# Designing a minibinder against NapF

The target is the ferredoxin-type protein NapF from Paracoccaceae.

Target sequence: MTRRSLAACTSCGACAEACPETILEIAANGVALKPEVGECTFCGACADACPENVFADNWTMAHVMRISDDCLAKAGIACMTCRDVCPESAISMRPRIGVPFLPELDTGRCTGCAACSAACPAEAIHPVEKEPENV

Starting binder: SPHRMLKALIDNLEKNQKQFEELQQQLQQNQDQNQDQEKTQMLQLMIDTHKTSMAKTKEKIIETRQQL

Modelled complex:
Amino acid sequence: MTRRSLAACTSCGACAEACPETILEIAANGVALKPEVGECTFCGACADACPENVFADNWTMAHVMRISDDCLAKAGIACMTCRDVCPESAISMRPRIGVPFLPELDTGRCTGCAACSAACPAEAIHPVEKEPENV
Amino acid sequence: SPHRMLKALIDNLEKNQKQFEELQQQLQQNQDQNQDQEKTQMLQLMIDTHKTSMAKTKEKIIETRQQL
Repeated sequence: MTRRSLAACTSCGACAEACPETILEIAANGVALKPEVGECTFCGACADACPENVFADNWTMAHVMRISDDCLAKAGIACMTCRDVCPESAISMRPRIGVPFLPELDTGRCTGCAACSAACPAEAIHPVEKEPENV
Repeated sequence: SPHRMLKALIDNLEKNQKQFEELQQQLQQNQDQNQDQEKTQMLQLMIDTHKTSMAKTKEKIIETRQQL
């Protein structure tokens, strides 16, 4: 979603009803993503349903994913679920001596689909806005 | 979310335990065949890392069950 597109949102809910993955909700500021629920498959149903052109027809989100300090691997519990589910192979495991490998996310490969967030048992992976057209 | 955490922790513990057993076999094989000291130290470090990770995983399983 682009920032220009979100400003047009009338909170009608048609996109949330249309989304087959049920990852959209209507929040106080308009449509929002529920990344812990599922992944975006980039099917376009939300754009087709929206009467106000809120959704850009490009194949990338306005956000990327970020792995927070709640990650189990940072607590010493071996986990690589996010690497396993990423369809773009944007997450790799960095070796470390004496501790479990840590996941590392490449923002250049990340599409923002949120598959990793949906799969993370610690809910440690969150969307953050891409850089800085708006800084 | 506690149910998903618990399932993931149990699955991770099983994988870690299998890897631990494989490393112990490699350590024994190294001692029997070539006795490479550098490889022995590396294998022992990996074994110790898996032991620590399994202990932390078991603790988290107990904690997570208390949330159910």

All structures here are predicted, and every verdict on binding is computed from their interfaces, not measured.

## 1. Positions 4 and 8

In the binder's first helix, R4 hydrogen-bonds to the backbone of target A118, and A8 rests on target P121. What do R4→L and A8→V do?

Result: Predicted binding is stronger, and this becomes the running best. Both new side chains lie against target P121, although binder T57 loses target I77. Covering the nonpolar proline ring plausibly outweighs the lost hydrogen bond.

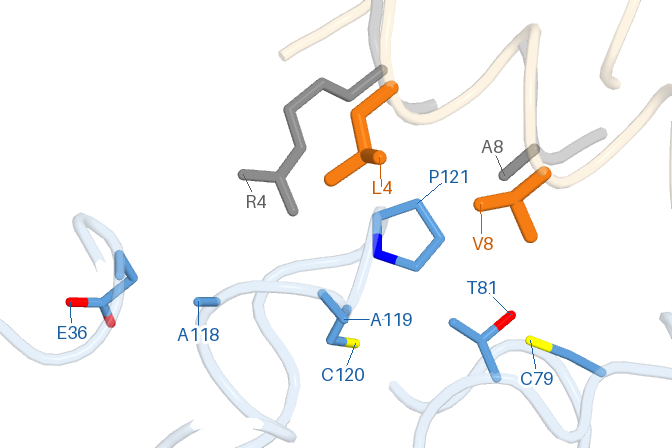
R4→L and A8→V near target A118 and P121, with old side chains gray, new ones orange and target residues blue. Only one of the repeated predictions is pictured each time, with dashes for its possible hydrogen bonds; the description keeps to bonds found in a majority of the models.

## 2. Positions 12, 45 and 50

Binder N12 hydrogen-bonds to the backbone of target A78. On the second helix, L45 grazes target I97 and G98, while H50 has no steady partner. How do N12→L, L45→I and H50→Y fare?

Result: The predicted effect is negative. The model cannot place the binder reliably, so there are no new contacts to explain the loss.

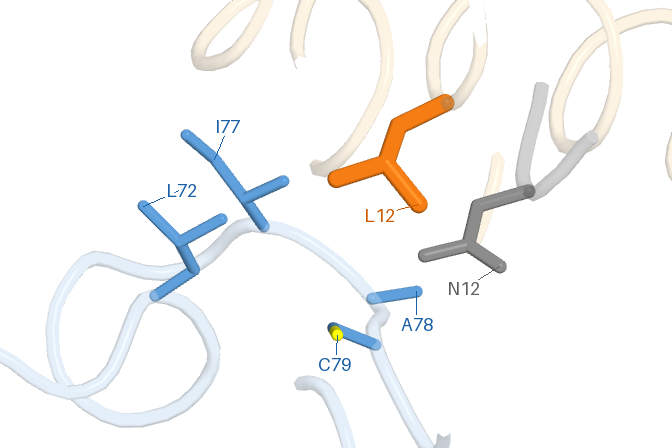
N12→L beside target I77, A78 and C79.

## 3. Positions 8 and 45

Binder V8 sits on target P121, and L45 only brushes target I97 and G98. What about V8→L with L45→I?

Result: A large predicted loss, with no dependable pose. Both changes keep the side chains nonpolar, so shape may matter, but the cause is unclear.

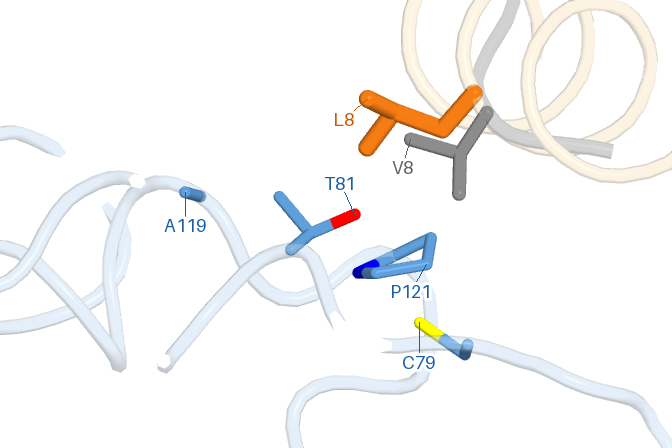
V8→L near target A119 and P121.

## 4. Positions 4, 12, 21 and 32

Binder L4 touches target P121, N12 bonds to target A78, and E21 and D32 make no lasting contact. What follows from L4→F, N12→L, E21→D and D32→H?

Result: The design is more likely to bind, by the model, and all four changes carry forward. F4 spans target A119 and P121, L12 meets target C79, and binder T57 regains target I77. D21 and H32 remain out of contact. Broader nonpolar packing is a likely reason, though no change is isolated.

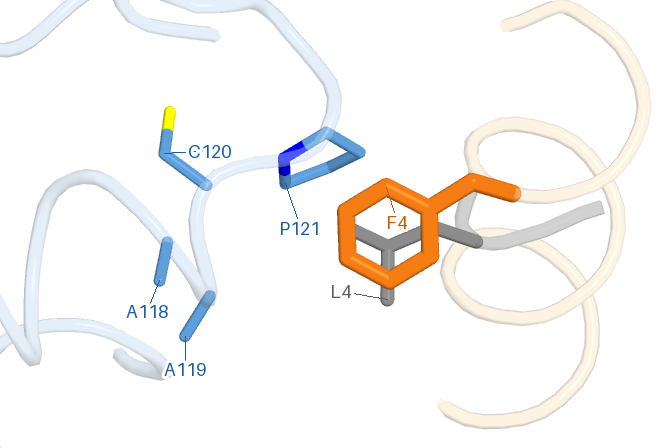
L4→F beside target A119 and P121.

## 5. Positions 8, 45 and 50

Binder V8 still rests on target P121, L45 skims target I97 and G98, and H50 lacks a partner. In this background, what do V8→L, L45→I and H50→Y bring?

Result: A predicted gain, and a new running best. L8 covers target A119 and P121, I45 meets target I97, and Y50 lies on target A78. Binder M5 reaches target E123, L9 reaches target P121, and N16 bonds to the backbone of target A78. Meanwhile, binder F4 gives up its packing and S53 its bond to target G76.

The larger L8 and Y50 probably cover more nonpolar surface. Yet all three changes appear in the losses of step 2 or 3, so their value seems to depend on the surrounding sequence.

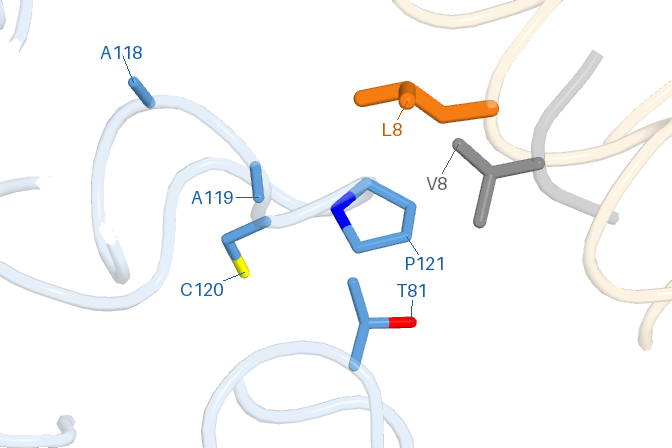
V8→L beside target A119 and P121.

## 6. Positions 12 and 16

Binder L12 contacts target C79, and N16 bonds to the backbone of target A78. Do L12→I and N16→K suit these spots?

Result: Predicted binding is much weaker, and no trustworthy pose emerges. Isoleucine branches closer to the helix backbone, and long, charged lysine may fail to reproduce asparagine's bond. Either could contribute.

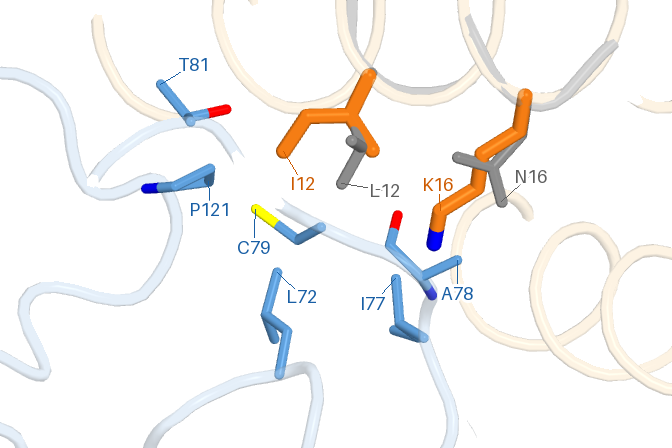
L12→I and N16→K, overlaid on the earlier pose near target A78 and C79.

## 7. Positions 9, 49 and 50

Binder L9 touches target P121 and Y50 touches target A78. T49 bonds to the backbone of target G98 and nestles against target G98, V99 and P100. What happens with L9→F, T49→I and Y50→W?

Result: The set is predicted to impair binding severely, and the binder's placement is uncertain. Isoleucine lacks threonine's hydrogen-bonding hydroxyl, and the bigger rings may crowd the interface.

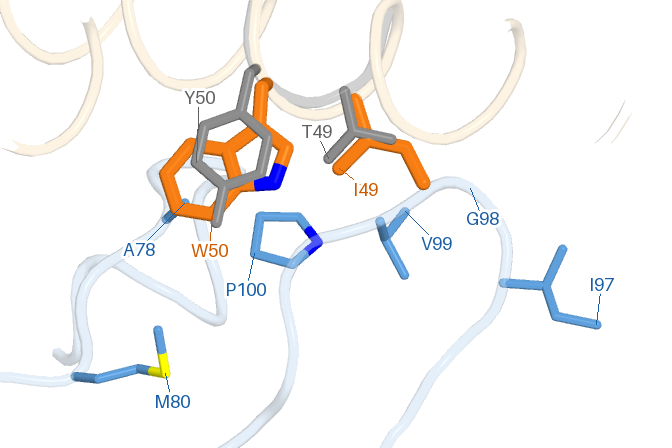
T49→I and Y50→W, overlaid on the earlier pose near target A78, G98 and V99.

## 8. Positions 8, 53 and 58

Binder L8 covers target A119 and P121. S53 fits against target I77 and A78, bonding to the latter's backbone, while K58 has no steady contact. Where do L8→S, S53→T and K58→E lead?

Result: Predicted binding is weaker. S8 retains only target P121, and T53 bonds to the backbones of target G76 and A78. The first helix rearranges its contacts: binder S1, F4 and M5 find new partners, but M5, L9 and N16 lose those gained in step 5. Since T53 still hydrogen-bonds, the small, polar S8 is the likelier cause.

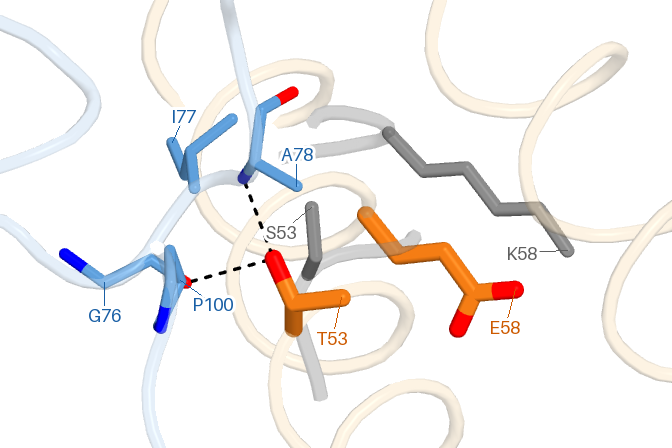
S53→T and K58→E, with target G76, I77 and A78.

## 9. Positions 16, 53 and 57

Binder N16 and S53 both bond to the backbone of target A78, and T57 just brushes target I77. What comes of N16→W, S53→I and T57→N?

Result: The design is far less likely to bind, by the model, which finds no convincing pose. Putting bulky residues in place of both hydrogen-bonding partners of target A78 probably disrupts the fit.

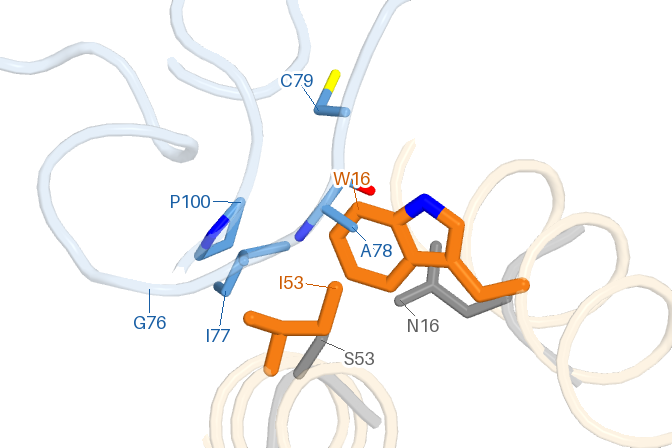
S53→I and N16→W, overlaid on the earlier pose near target I77 and A78.

## 10. Positions 12, 49 and 53

Binder L12 lies on target C79, while T49 and S53 bond to the backbones of target G98 and A78. How do L12→I, T49→L and S53→M compare?

Result: The predicted effect is strongly negative. I12 contacts target I77, A78 and C79, L49 contacts target V99, and M53 contacts target A78 and P100. The first helix gains some contacts and loses others. Both hydroxyl bonds disappear, and nonpolar packing apparently does not make up for them.

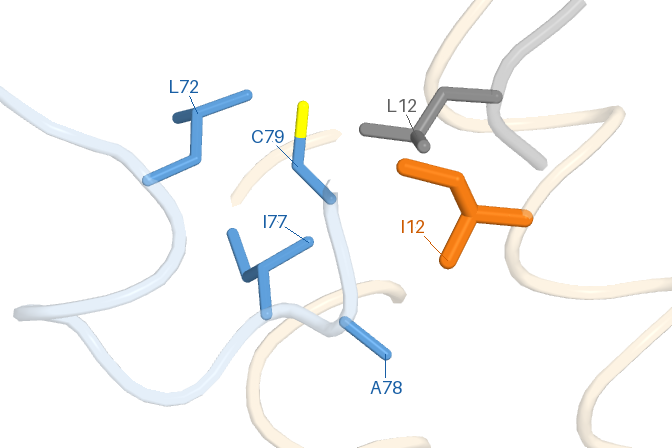
L12→I beside target I77, A78 and C79.

## 11. Positions 5, 9, 45 and 50

Binder M5 touches target A122 and E123, while L9, I45 and Y50 touch target P121, I97 and A78, respectively. What is the effect of M5→V, L9→I, I45→F and Y50→V?

Result: A steep predicted loss, without a reliable pose. The short valines may leave gaps, and branching near the backbone tends to suit helices poorly, but no single cause can be identified.

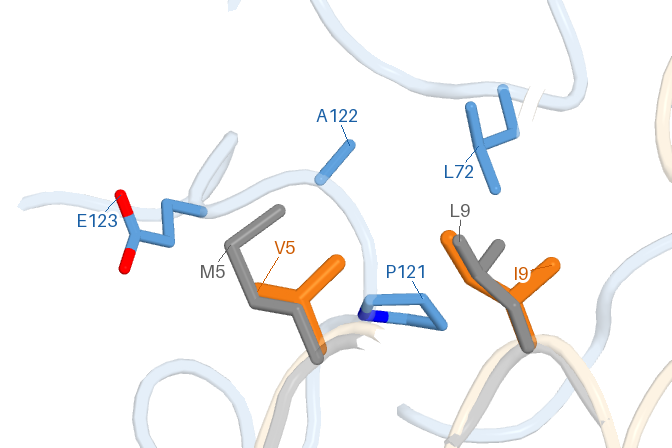
M5→V and L9→I, overlaid on the earlier pose near target P121, A122 and E123.

## 12. Positions 39 and 52

Neither binder K39 nor T52 holds a steady target contact. What do K39→R and T52→N do?

Result: Predicted binding is about the same, and the running best stays. R39 finds no partner and N52 merely grazes target G76, consistent with positions at or beyond the interface's edge.

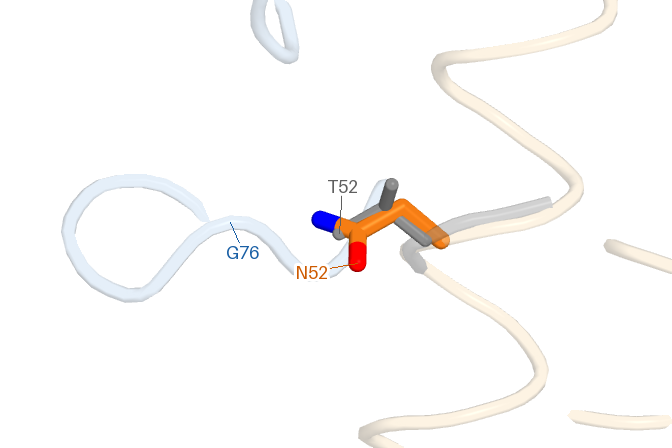
T52→N near target G76.

## 13. Positions 3, 5 and 14

Binder M5 rests on target A122 and E123, while H3 and E14 have no regular partners. How do H3→R, M5→I and E14→A turn out?

Result: They are predicted to improve binding, and all three join the running best. I5 keeps only target E123, and R3 and A14 stay out of contact, so the contacts do not explain the gain. Helix stability or net charge could play a part.

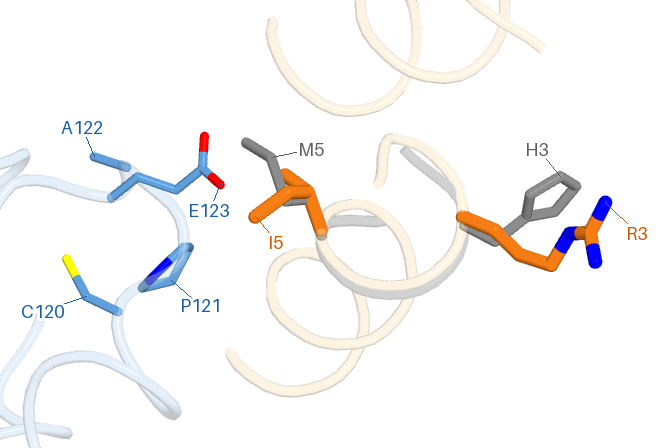
M5→I and H3→R, with target P121, A122 and E123.

## 14. Positions 8, 12, 49 and 53

Binder L8 covers target A119 and P121, L12 meets target C79, and T49 and S53 bond to target G98 and A78. What about L8→I, L12→Q, T49→E and S53→N?

Result: Predicted binding is far weaker, with no settled pose. Glutamine makes a nonpolar contact polar, and both small hydroxyl residues give way to larger ones, so both helices are probably disturbed.

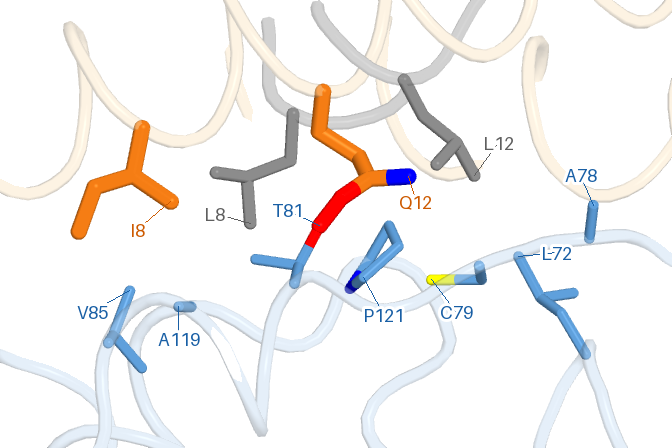
L12→Q and L8→I near target C79, A119 and P121.

## 15. Positions 49, 53 and 56

Binder T49 and S53 bond to target G98 and A78. K56 bonds to the backbone of target A75 and lies along target G76 and I77. What follows from T49→D, S53→E and K56→I?

Result: A heavy predicted loss, and the model cannot seat the binder with confidence. None of the new side chains would normally donate a hydrogen bond to a backbone carbonyl, and burying acidic groups is probably costly.

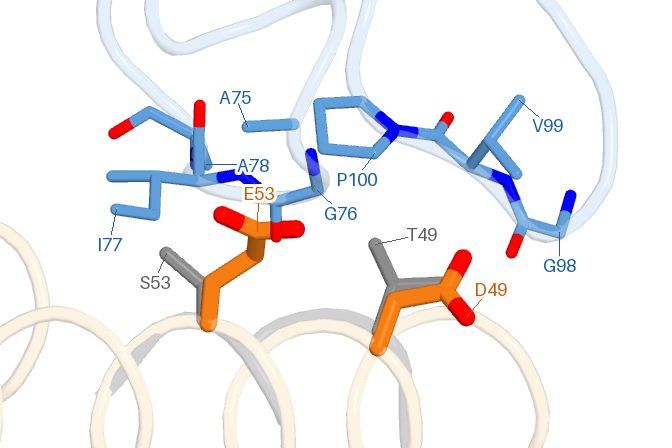
S53→E and T49→D, overlaid on the earlier pose near target A78, G98 and V99.

## 16. Positions 4, 12 and 53

Binder F4 now only skims target A118, L12 contacts target C79, and S53 fits against target I77 and A78. How do F4→I, L12→S and S53→G fare?

Result: The design is much less likely to bind, by the model, and takes a different pose. I4 has no steady contact, S12 brushes target A78, C79 and T81, and G53 brushes target L72 and I77. Shrinking positions 12 and 53 likely removes what holds the helices in place.

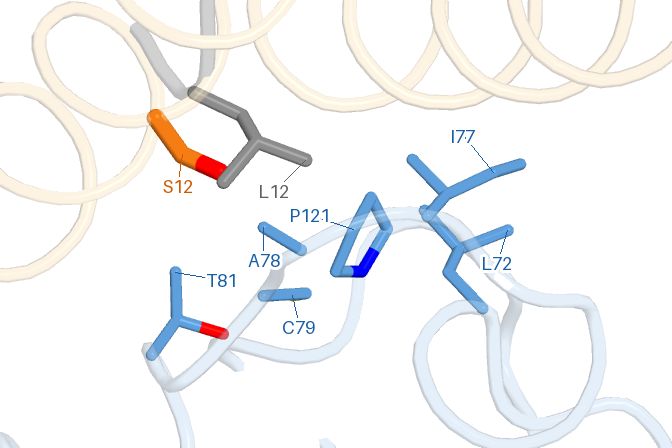
L12→S near target A78, C79 and T81.

## 17. Positions 12, 15 and 60

Binder L12 touches target C79, K15 grazes target T81 and D84, and K60 lies against target L72 and I77. What do L12→V, K15→F and K60→M bring?

Result: The predicted effect is sharply negative, and the pose is uncertain. Valine may fall short of target C79, and losing both lysines may weaken attraction to this acidic target.

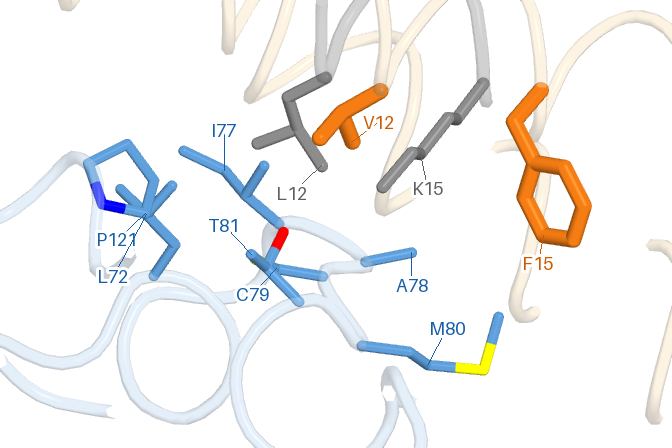
L12→V and K15→F near target C79, M80 and T81.

## What this target wants

The best design comes from step 13 and also carries the changes of steps 1, 4 and 5. Its predicted binding is far stronger than that of the starting binder, and its interface is modelled with confidence.

Final binder: SPRFILKLLIDLLAKNQKQFDELQQQLQQNQHQNQDQEKTQMLQIMIDTYKTSMAKTKEKIIETRQQL

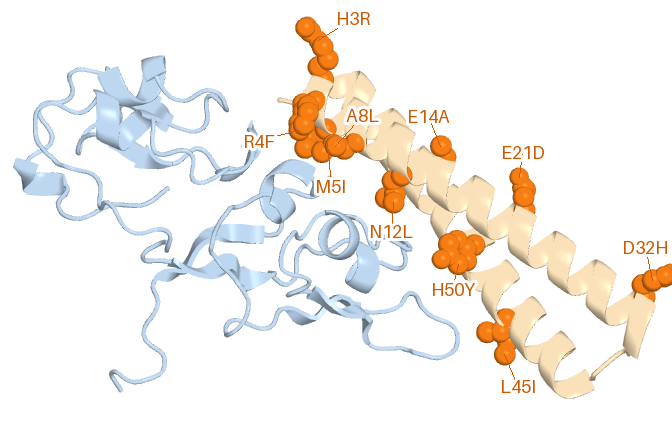
The final complex, with the target pale blue, the binder pale orange and side chains that differ from the start as orange spheres.

On the binder's first helix, the predictions favor a nonpolar face: I5 against target E123, L8 and L9 over target P121, and L12 on target C79. Beyond that face, N16 bonds to the backbone of target A78.

On the second helix, they favor small hydroxyl side chains, T49 and S53, bonding to the backbones of target G98 and A78. Y50 adds an aromatic contact with target A78. The long lysines K56 and K60 lie against target I77, with K56 also bonding to target A75.

The predictions argue against losing the hydroxyl at binder position 49 or 53, replacing N16 with a long or bulky residue, and putting small or polar residues in place of L8 or L12. Every step changes several residues at once, so these preferences are inferences, and a change that accompanies a predicted loss in one background can be part of a gain in another.